The binder covers a patch of BrnT, a bacterial toxin from Pseudomonadota, where a short helix leads into a strand, with neighbouring strands, a loop and both ends of the chain close by. The patch offers hydrophobic side chains, several acidic residues and exposed backbone. The binder is a 118-residue nanobody, numbered sequentially rather than by an antibody scheme. All structures and effects on binding here are computed predictions, not measurements.

Target sequence: MDYEFDLSKDESNLDKHGLSLAEAEGFEWEAAVVREDTRKQYAEQRFEATGYIGERLHVMVYCLRPDAVRVISLRKANTREVKRYAET

Starting nanobody: EVKLVESGGGLVQPGGSLRLSCAASGFFILLMALGWYRQTPGKQRDLVADIRNRRSINYGDSVKGRFTISRDNTKNTVYLQMNSLKPEDTAVYYCAAGPRAGGEYGYWGQGTQVTVSS

Predicted complex (target, then binder):
Amino acid sequence: MDYEFDLSKDESNLDKHGLSLAEAEGFEWEAAVVREDTRKQYAEQRFEATGYIGERLHVMVYCLRPDAVRVISLRKANTREVKRYAET
Amino acid sequence: EVKLVESGGGLVQPGGSLRLSCAASGFFILLMALGWYRQTPGKQRDLVADIRNRRSINYGDSVKGRFTISRDNTKNTVYLQMNSLKPEDTAVYYCAAGPRAGGEYGYWGQGTQVTVSS
């Protein structure tokens, strides 16, 4: 599985969240919870996945591609999101 | 091009076992909700089993305890292990894929016939 992202999104994510989007390669999909991202009317469908990278729960916003995941943002989950993940 | 191809159907005696396979191409099954449905002539497709979010697995009531859905992400393949088969399990079995976020399954295979008879 390949990951892709725009350099501008990577720079923005690093500034905002302290994480490179390249860290998405460690994302554990089998245990992830996926929801549709409806916060805006996007040109293409976006999804929000909550799952582990190593021992820490993260939230990834992404778009699907035939042979890749296009990563839009990546951050550590907050307390509310950790609680919601545990209840799912 | 997204493609799902079922195999492993056939004729089996009551009480027997069969393993269906669904080979996927054009997408990674790890990123999708995956399911097996079955259909008899003149009826709607019924859910047999699916894998959705967080390894959440659902089974139809009539197959629970007898059938097991599984996947091999390295082979991009979904399986249905069918044990203790009954004549009522006779149907065309379809593999399906859709968004893990929920909603309808949008990708379907051509189906494989399973016939359980004496």

At the start, Phe28, Leu30 and Leu31 of the binder's CDR1 loop cover the area around target Met1, Trp29, Leu64 and Val69. CDR2 lies along target Glu30 to Val34 and reaches Tyr85 and Thr88, while CDR3 rests on target Val34 to Glu36 and Phe47. Each mutant is made from the best design so far and compared with it.

## G26F+L30F

In CDR1, Gly26 grazes target Pro66, and Leu30 rests against target Met1, Trp29 and Glu30. The mutant's predicted affinity is far lower than that of the starting design. No reliable binding pose emerges. Two new rings may crowd the loop, but either mutation could be responsible.

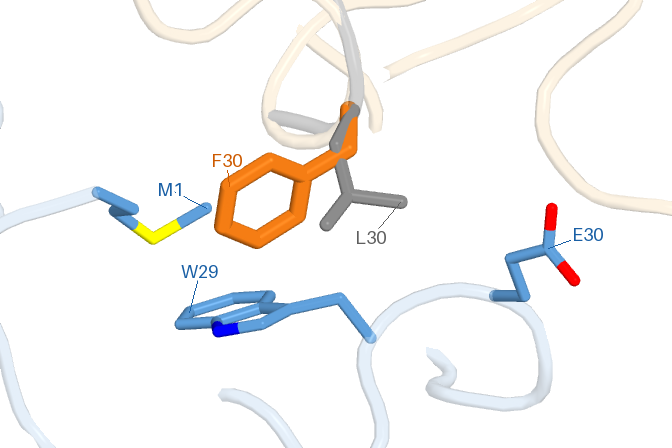
L30F laid onto the earlier pose, with the old side chain in gray, the new one in orange and target Met1, Trp29 and Glu30 in blue. Dashes in these pictures mark polar contacts in a single prediction; the text goes by what most predictions agree on, which may be fewer bonds.

## M32Y

Met32 of CDR1 only brushes target Leu64. The predicted effect of M32Y on binding is strongly negative. The nanobody cannot be placed with confidence, perhaps because a rigid ring fits poorly where a flexible methionine sits.

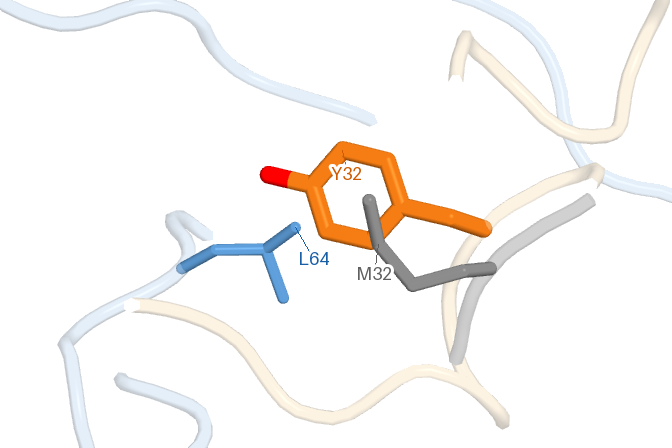
M32Y beside target Leu64.

## R100L

Arg100 of CDR3 hydrogen-bonds to the backbone of target Trp29 and Ala32 and lies against target Val34. The mutant is predicted to associate more readily than the starting design, and becomes the best design so far.

Leu100 keeps only the Val34 contact, which suits a hydrophobic side chain. CDR2 also shifts: its Asn53 now bonds to the target's Ala32 backbone, its Arg54 pairs with the target's Glu30 backbone, and its Arg55 takes over the site by target Tyr85. Removing the long arginine may free target backbone for CDR2 to use.

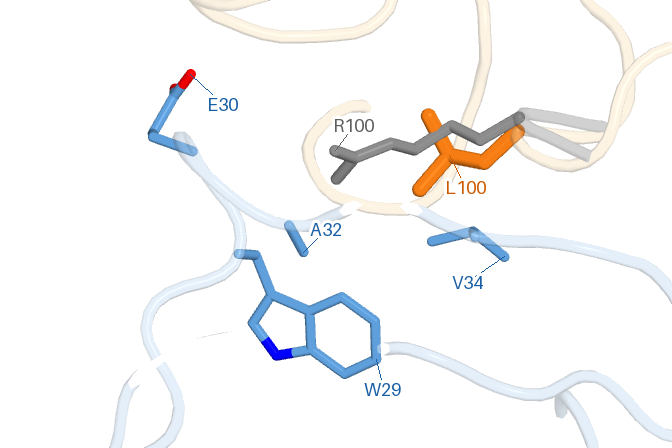
R100L with target Trp29, Glu30, Ala32 and Val34.

## G26L+R55Y

Binder Gly26 lightly touches target Pro66. Binder Arg55 lies across target Ala31, Val33 and Tyr85 and bonds to the backbone of Tyr85 and Thr88. With G26L+R55Y, the binder is expected to hold the target far less avidly than the best design so far. Its placement becomes uncertain. Losing either the glycine's flexibility or the arginine's hydrogen bonds could explain this.

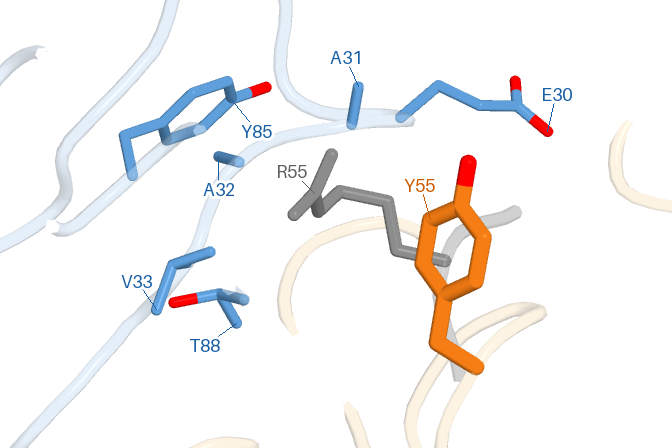
R55Y with target Ala31, Val33, Tyr85, Thr88 and their neighbours.

## M32Y+A101G

Binder Met32 now has no lasting contact with the target, while Ala101 of CDR3 nestles against target Val34, Arg35, Glu36 and Phe47. Against the best design so far, predicted binding is about equivalent, and the pair is not kept.

Tyr32 meets target Leu64 and bonds to the Arg65 backbone, and binder Phe27 and Phe28 engage target Pro66. Gly101 trades the alanine's packing for a backbone hydrogen bond with target Glu36. Gains and losses seem to cancel.

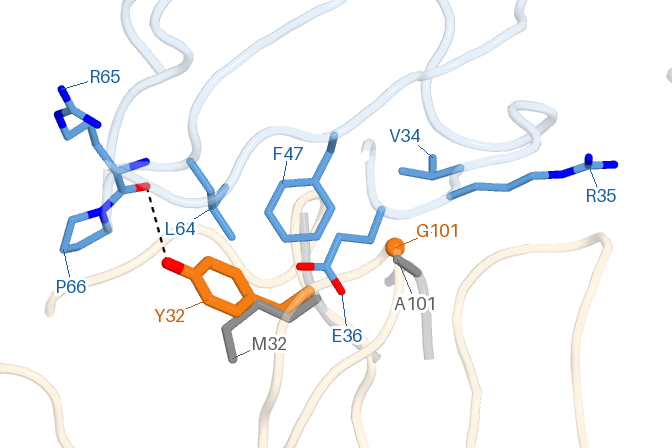
A101G and M32Y with target Val34 to Glu36, Phe47 and Leu64 to Pro66.

## G26N+R54Y

Binder Gly26 sits at the edge of target Pro66, and binder Arg54 leans on target Glu30, bonding to it through the main chain. Computed binding places this mutant far below the best design so far. There is no dependable pose to inspect. Tyrosine could in principle keep main-chain bonds, so its bulk or the loss of glycine may be the trouble.

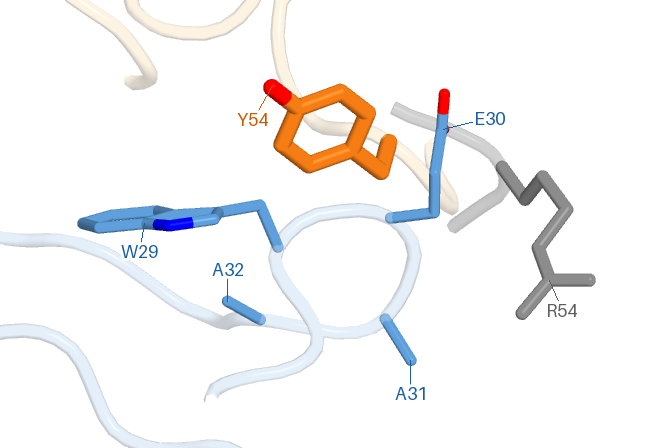
R54Y laid onto the earlier pose, beside target Trp29 to Ala32.

## N53Y+R55F

In CDR2, Asn53 touches target Glu30 and bonds to the Ala32 backbone, while Arg55 contacts target Ala31, Val33, Tyr85 and Thr88. Predicted affinity is far lower than for the best design so far. No convincing complex forms. The rings probably cannot reproduce the original hydrogen bonds, though their separate effects are unknown.

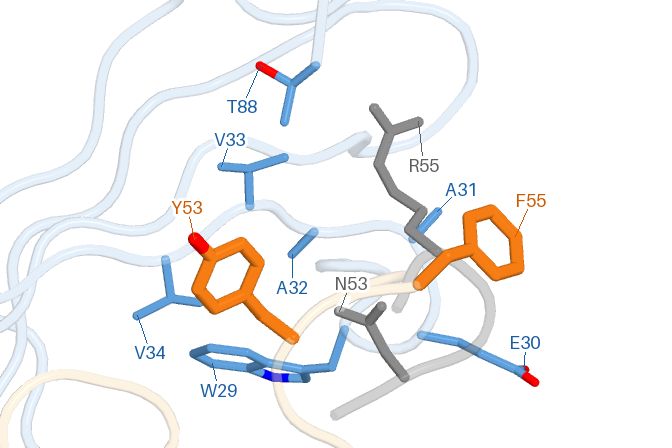
N53Y and R55F with target Trp29 to Val34 and Thr88.

## M32Y with Leu100 in place

Binder Met32, which has no stable target partner, is now mutated alone. The modelled effect on binding is negative. Tyr32 reaches target Leu64, and binder Phe27 and Phe28 engage target Pro66, but binder Arg54 loses one bond to target Glu30. Since M32Y+A101G comes out level on this same background, Gly101 appears to offset the tyrosine's cost.

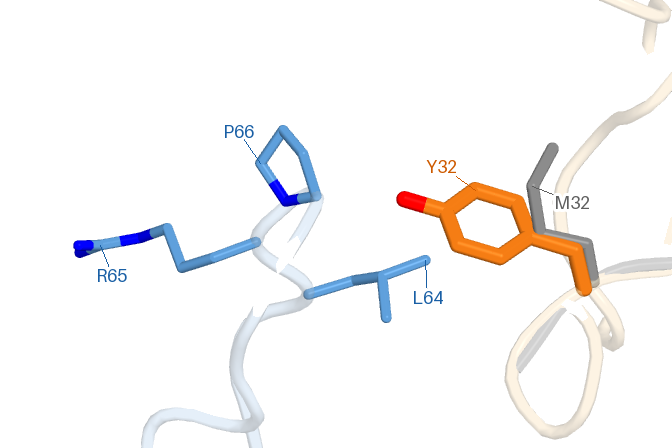
M32Y with target Leu64, Arg65 and Pro66.

## G103S

Gly103 of CDR3 makes no persistent contact with the target. The mutant is predicted to associate less readily than the best design so far. Ser103 makes none either, so contacts do not explain the result. The loop may need a backbone shape that glycine adopts more easily.

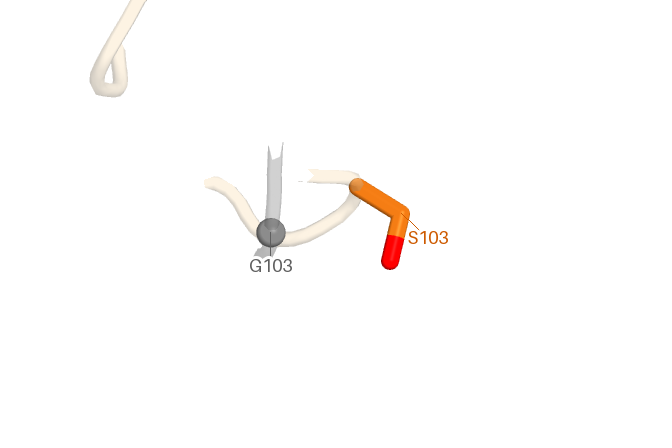
G103S, with no target residue near enough to show.

## A33V+G106D

Neither Ala33 of CDR1 nor Gly106 of CDR3 consistently touches the target. With both mutated, the binder is expected to bind far less avidly than the best design so far. No trustworthy pose is found. One or both mutations may disturb how the nanobody supports its own loops.

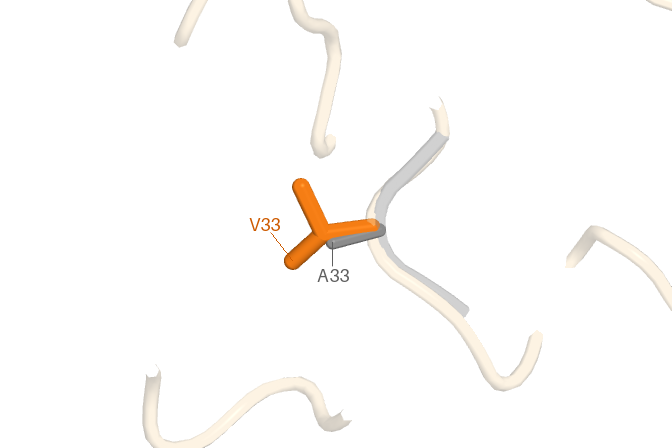
A33V laid onto the earlier pose, with no target residue in range.

## R54Y+R55W

Binder Arg54 holds target Glu30, and binder Arg55 spans target Ala31, Val33, Tyr85 and Thr88. Compared with the best design so far, predicted binding is far worse. The pose is unresolved. Adjacent large aromatics may be too bulky for this turn of CDR2.

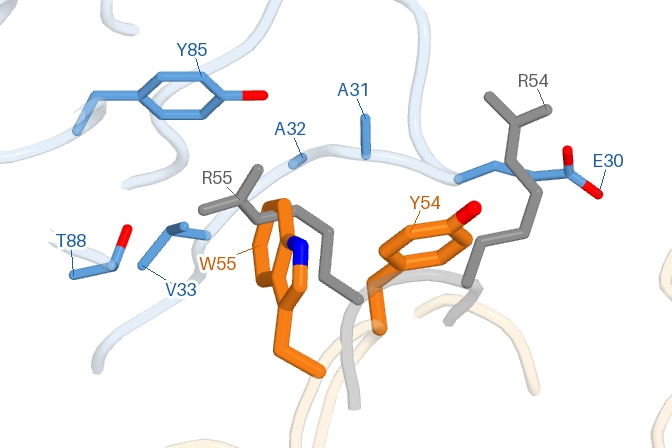
R54Y and R55W with target Glu30 to Val33, Tyr85 and Thr88.

## L30I+R55A

Binder Leu30 rests on target Trp29 and Glu30. Binder Arg55 covers target Ala31, Val33 and Tyr85 and bonds to the Tyr85 and Thr88 backbone. The prediction puts this mutant far above the best design so far, and both mutations are carried forward alongside R100L.

Ile30 keeps the leucine's partners, while Ala55 only skims target Glu30. Binder Gly26 and Phe27 gain main-chain hydrogen bonds to target Asp67, and binder Asn53 adds a bond to the target's Trp29 backbone. Target Glu30 loses its packing with binder Arg54 and its bond with binder Asn73, but Arg54 now reaches target Ala31, Val33 and Thr88. Both loops seem to settle better, though neither mutation can be credited alone.

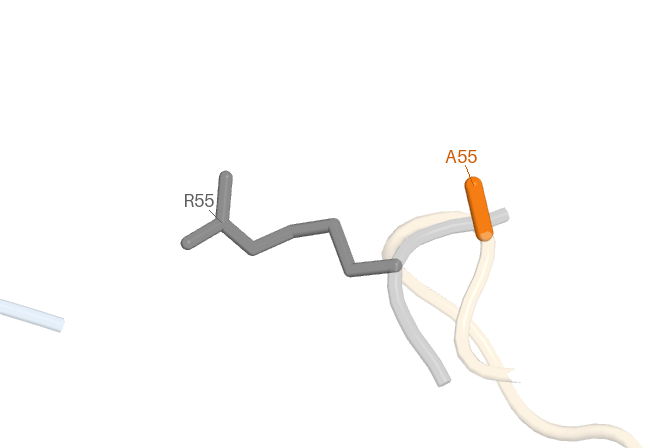
R55A, with the old binder laid onto the new pose and no target residue close enough to draw.

## A101F

Binder Ala101 fits against target Val34, Arg35, Glu36 and Phe47. The mutant's predicted affinity is far lower than that of the new best design so far. The nanobody has no well-defined position, suggesting that a space suited to a methyl group cannot take a phenyl ring.

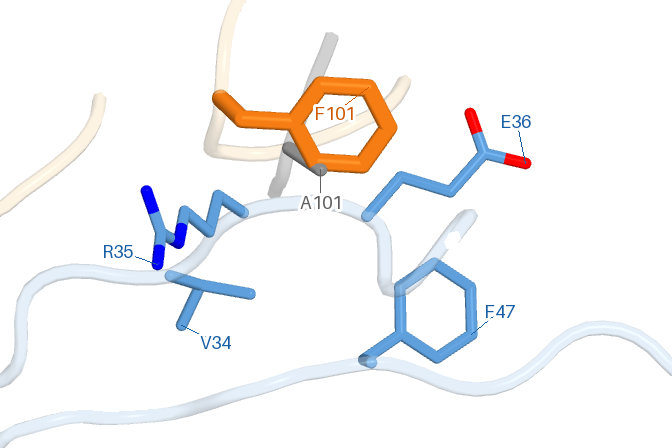
A101F with target Val34, Arg35, Glu36 and Phe47.

## L100A

Binder Leu100 lies against target Val34. The computed effect of L100A on binding is strongly negative. Ala100 still touches Val34, and new contacts form elsewhere with target Ala68 and Tyr85. However, CDR1 loses both bonds to target Asp67, and binder Asn53 loses its bond to target Ala32. Leucine's moderate, nonpolar bulk may position the other loops in a way that neither alanine nor arginine does.

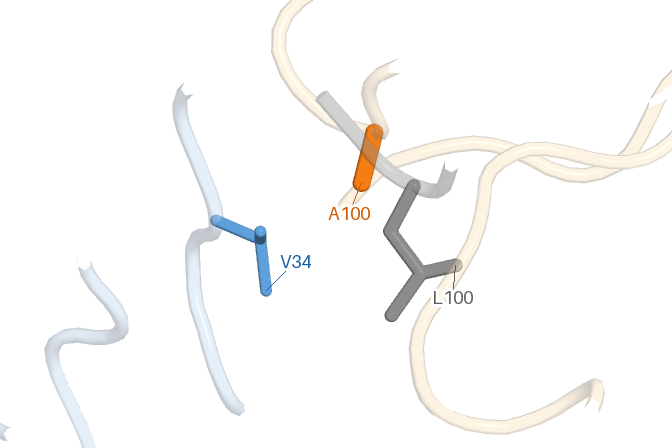
L100A beside target Val34.

## F28P+A101G

Binder Phe28 lies on target Met1 and Asp67, and binder Ala101 on target Val34 to Glu36 and Phe47. With this pair, binding is expected to be less avid than in the best design so far.

Pro28 keeps only Met1, and binder Phe27 loses its bond to Asp67. Gly101 again swaps packing for a backbone bond with target Glu36, and binder Pro99 gains target Leu64. The reduced contact with Asp67 is a plausible cause, but this mutant does not separate the two mutations.

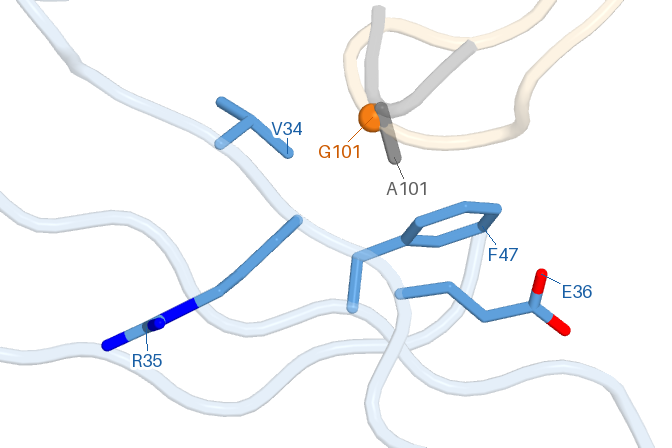
A101G with target Val34, Arg35, Glu36 and Phe47.

## F28P

Here only binder Phe28, the partner of target Met1 and Asp67, is replaced. Predicted binding comes out worse than for the best design so far. Pro28 again touches only Met1, and the bond from binder Phe27 to Asp67 disappears. Proline alone is thus enough to cause a decline, probably by removing aromatic surface and constraining the backbone.

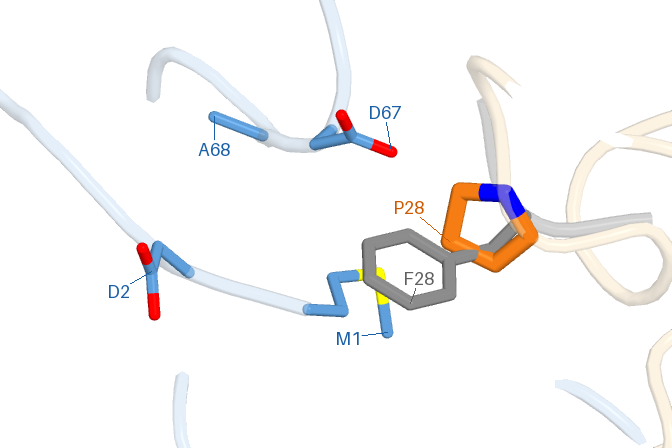
F28P with target Met1, Asp2, Asp67 and Ala68.

## M32Y with Ile30, Ala55 and Leu100 in place

In this background, binder Met32 makes marginal contact with target Leu64. Modelled binding places the mutant far below the best design so far. Tyr32 settles against Leu64, but binder Gly26 and Phe27 both lose their bonds to target Asp67. Making room for the ring may displace the start of CDR1.

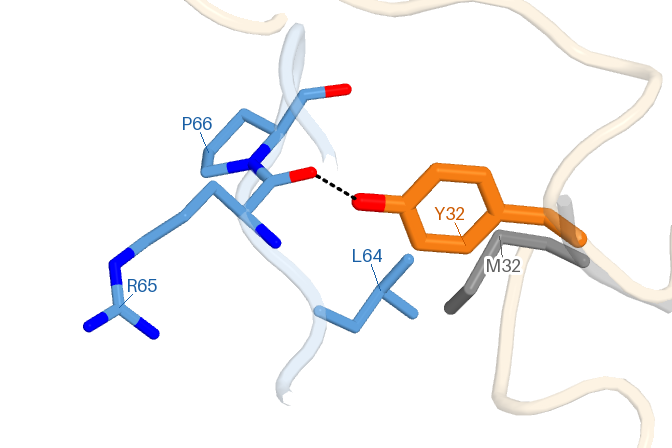
M32Y next to target Leu64, Arg65 and Pro66.

## N53D

Binder Asn53 bonds to the backbone of target Trp29 and Ala32 and touches Glu30. Predicted affinity is far lower than for the best design so far.

Asp53 moves to target Val33 and Val34, binder Arg54 switches its backbone pairing from target Glu30 to Ala32, and CDR1 loses its bonds to target Asp67. Aspartate matches asparagine in size, but its side chain cannot donate hydrogen bonds to backbone carbonyls, which likely explains the slip.

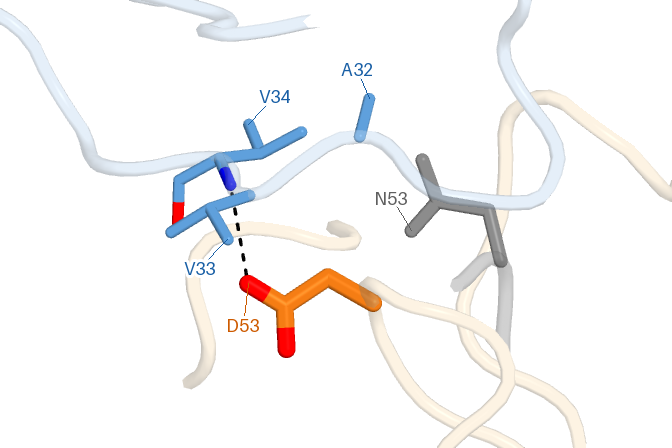
N53D, with the old binder laid onto the new pose, beside target Ala32, Val33 and Val34.

## The final design and what the target favors

The best design overall is L30I+R55A+R100L. It has a confidently modelled interface and is predicted to bind far better than the start.

Final sequence: EVKLVESGGGLVQPGGSLRLSCAASGFFIILMALGWYRQTPGKQRDLVADIRNRASINYGDSVKGRFTISRDNTKNTVYLQMNSLKPEDTAVYYCAAGPLAGGEYGYWGQGTQVTVSS

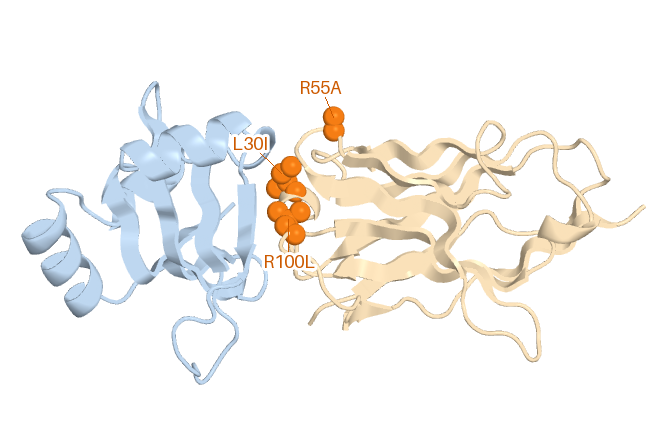
The whole final complex, with the target in pale blue, the binder in pale orange and the mutated side chains as orange spheres.

In CDR1, the predictions favor hydrophobic side chains: Phe28 on target Met1 and Asp67, Ile30 on target Trp29 and Glu30, and Leu31 among target Met1, Trp29, Leu64 and Val69. The main chain of binder Gly26 and Phe27 is best left free to bond with target Asp67.

In CDR2, they favor polar groups that pair with the target's backbone: a small hydrogen-bond donor at 53, and Arg54 reaching along target Glu30 to Val33 and out to Thr88. Position 55 can be small, at least alongside Ile30. The binder's framework Arg71 supplies a salt bridge to target Glu30.

In CDR3, they favor a medium-sized hydrophobic residue at 100 against target Val34 and a very small one at 101, with binder Pro99 resting on target Phe47.

The predictions disfavor Pro28, Asp53, Ala100, Phe101 and Ser103 in the binder, and Tyr32 at best breaks even despite its added contacts. Aromatics at 30 or 53 to 55, replacements of Gly26, and A33V+G106D also look worth avoiding, though that evidence comes only from paired mutations.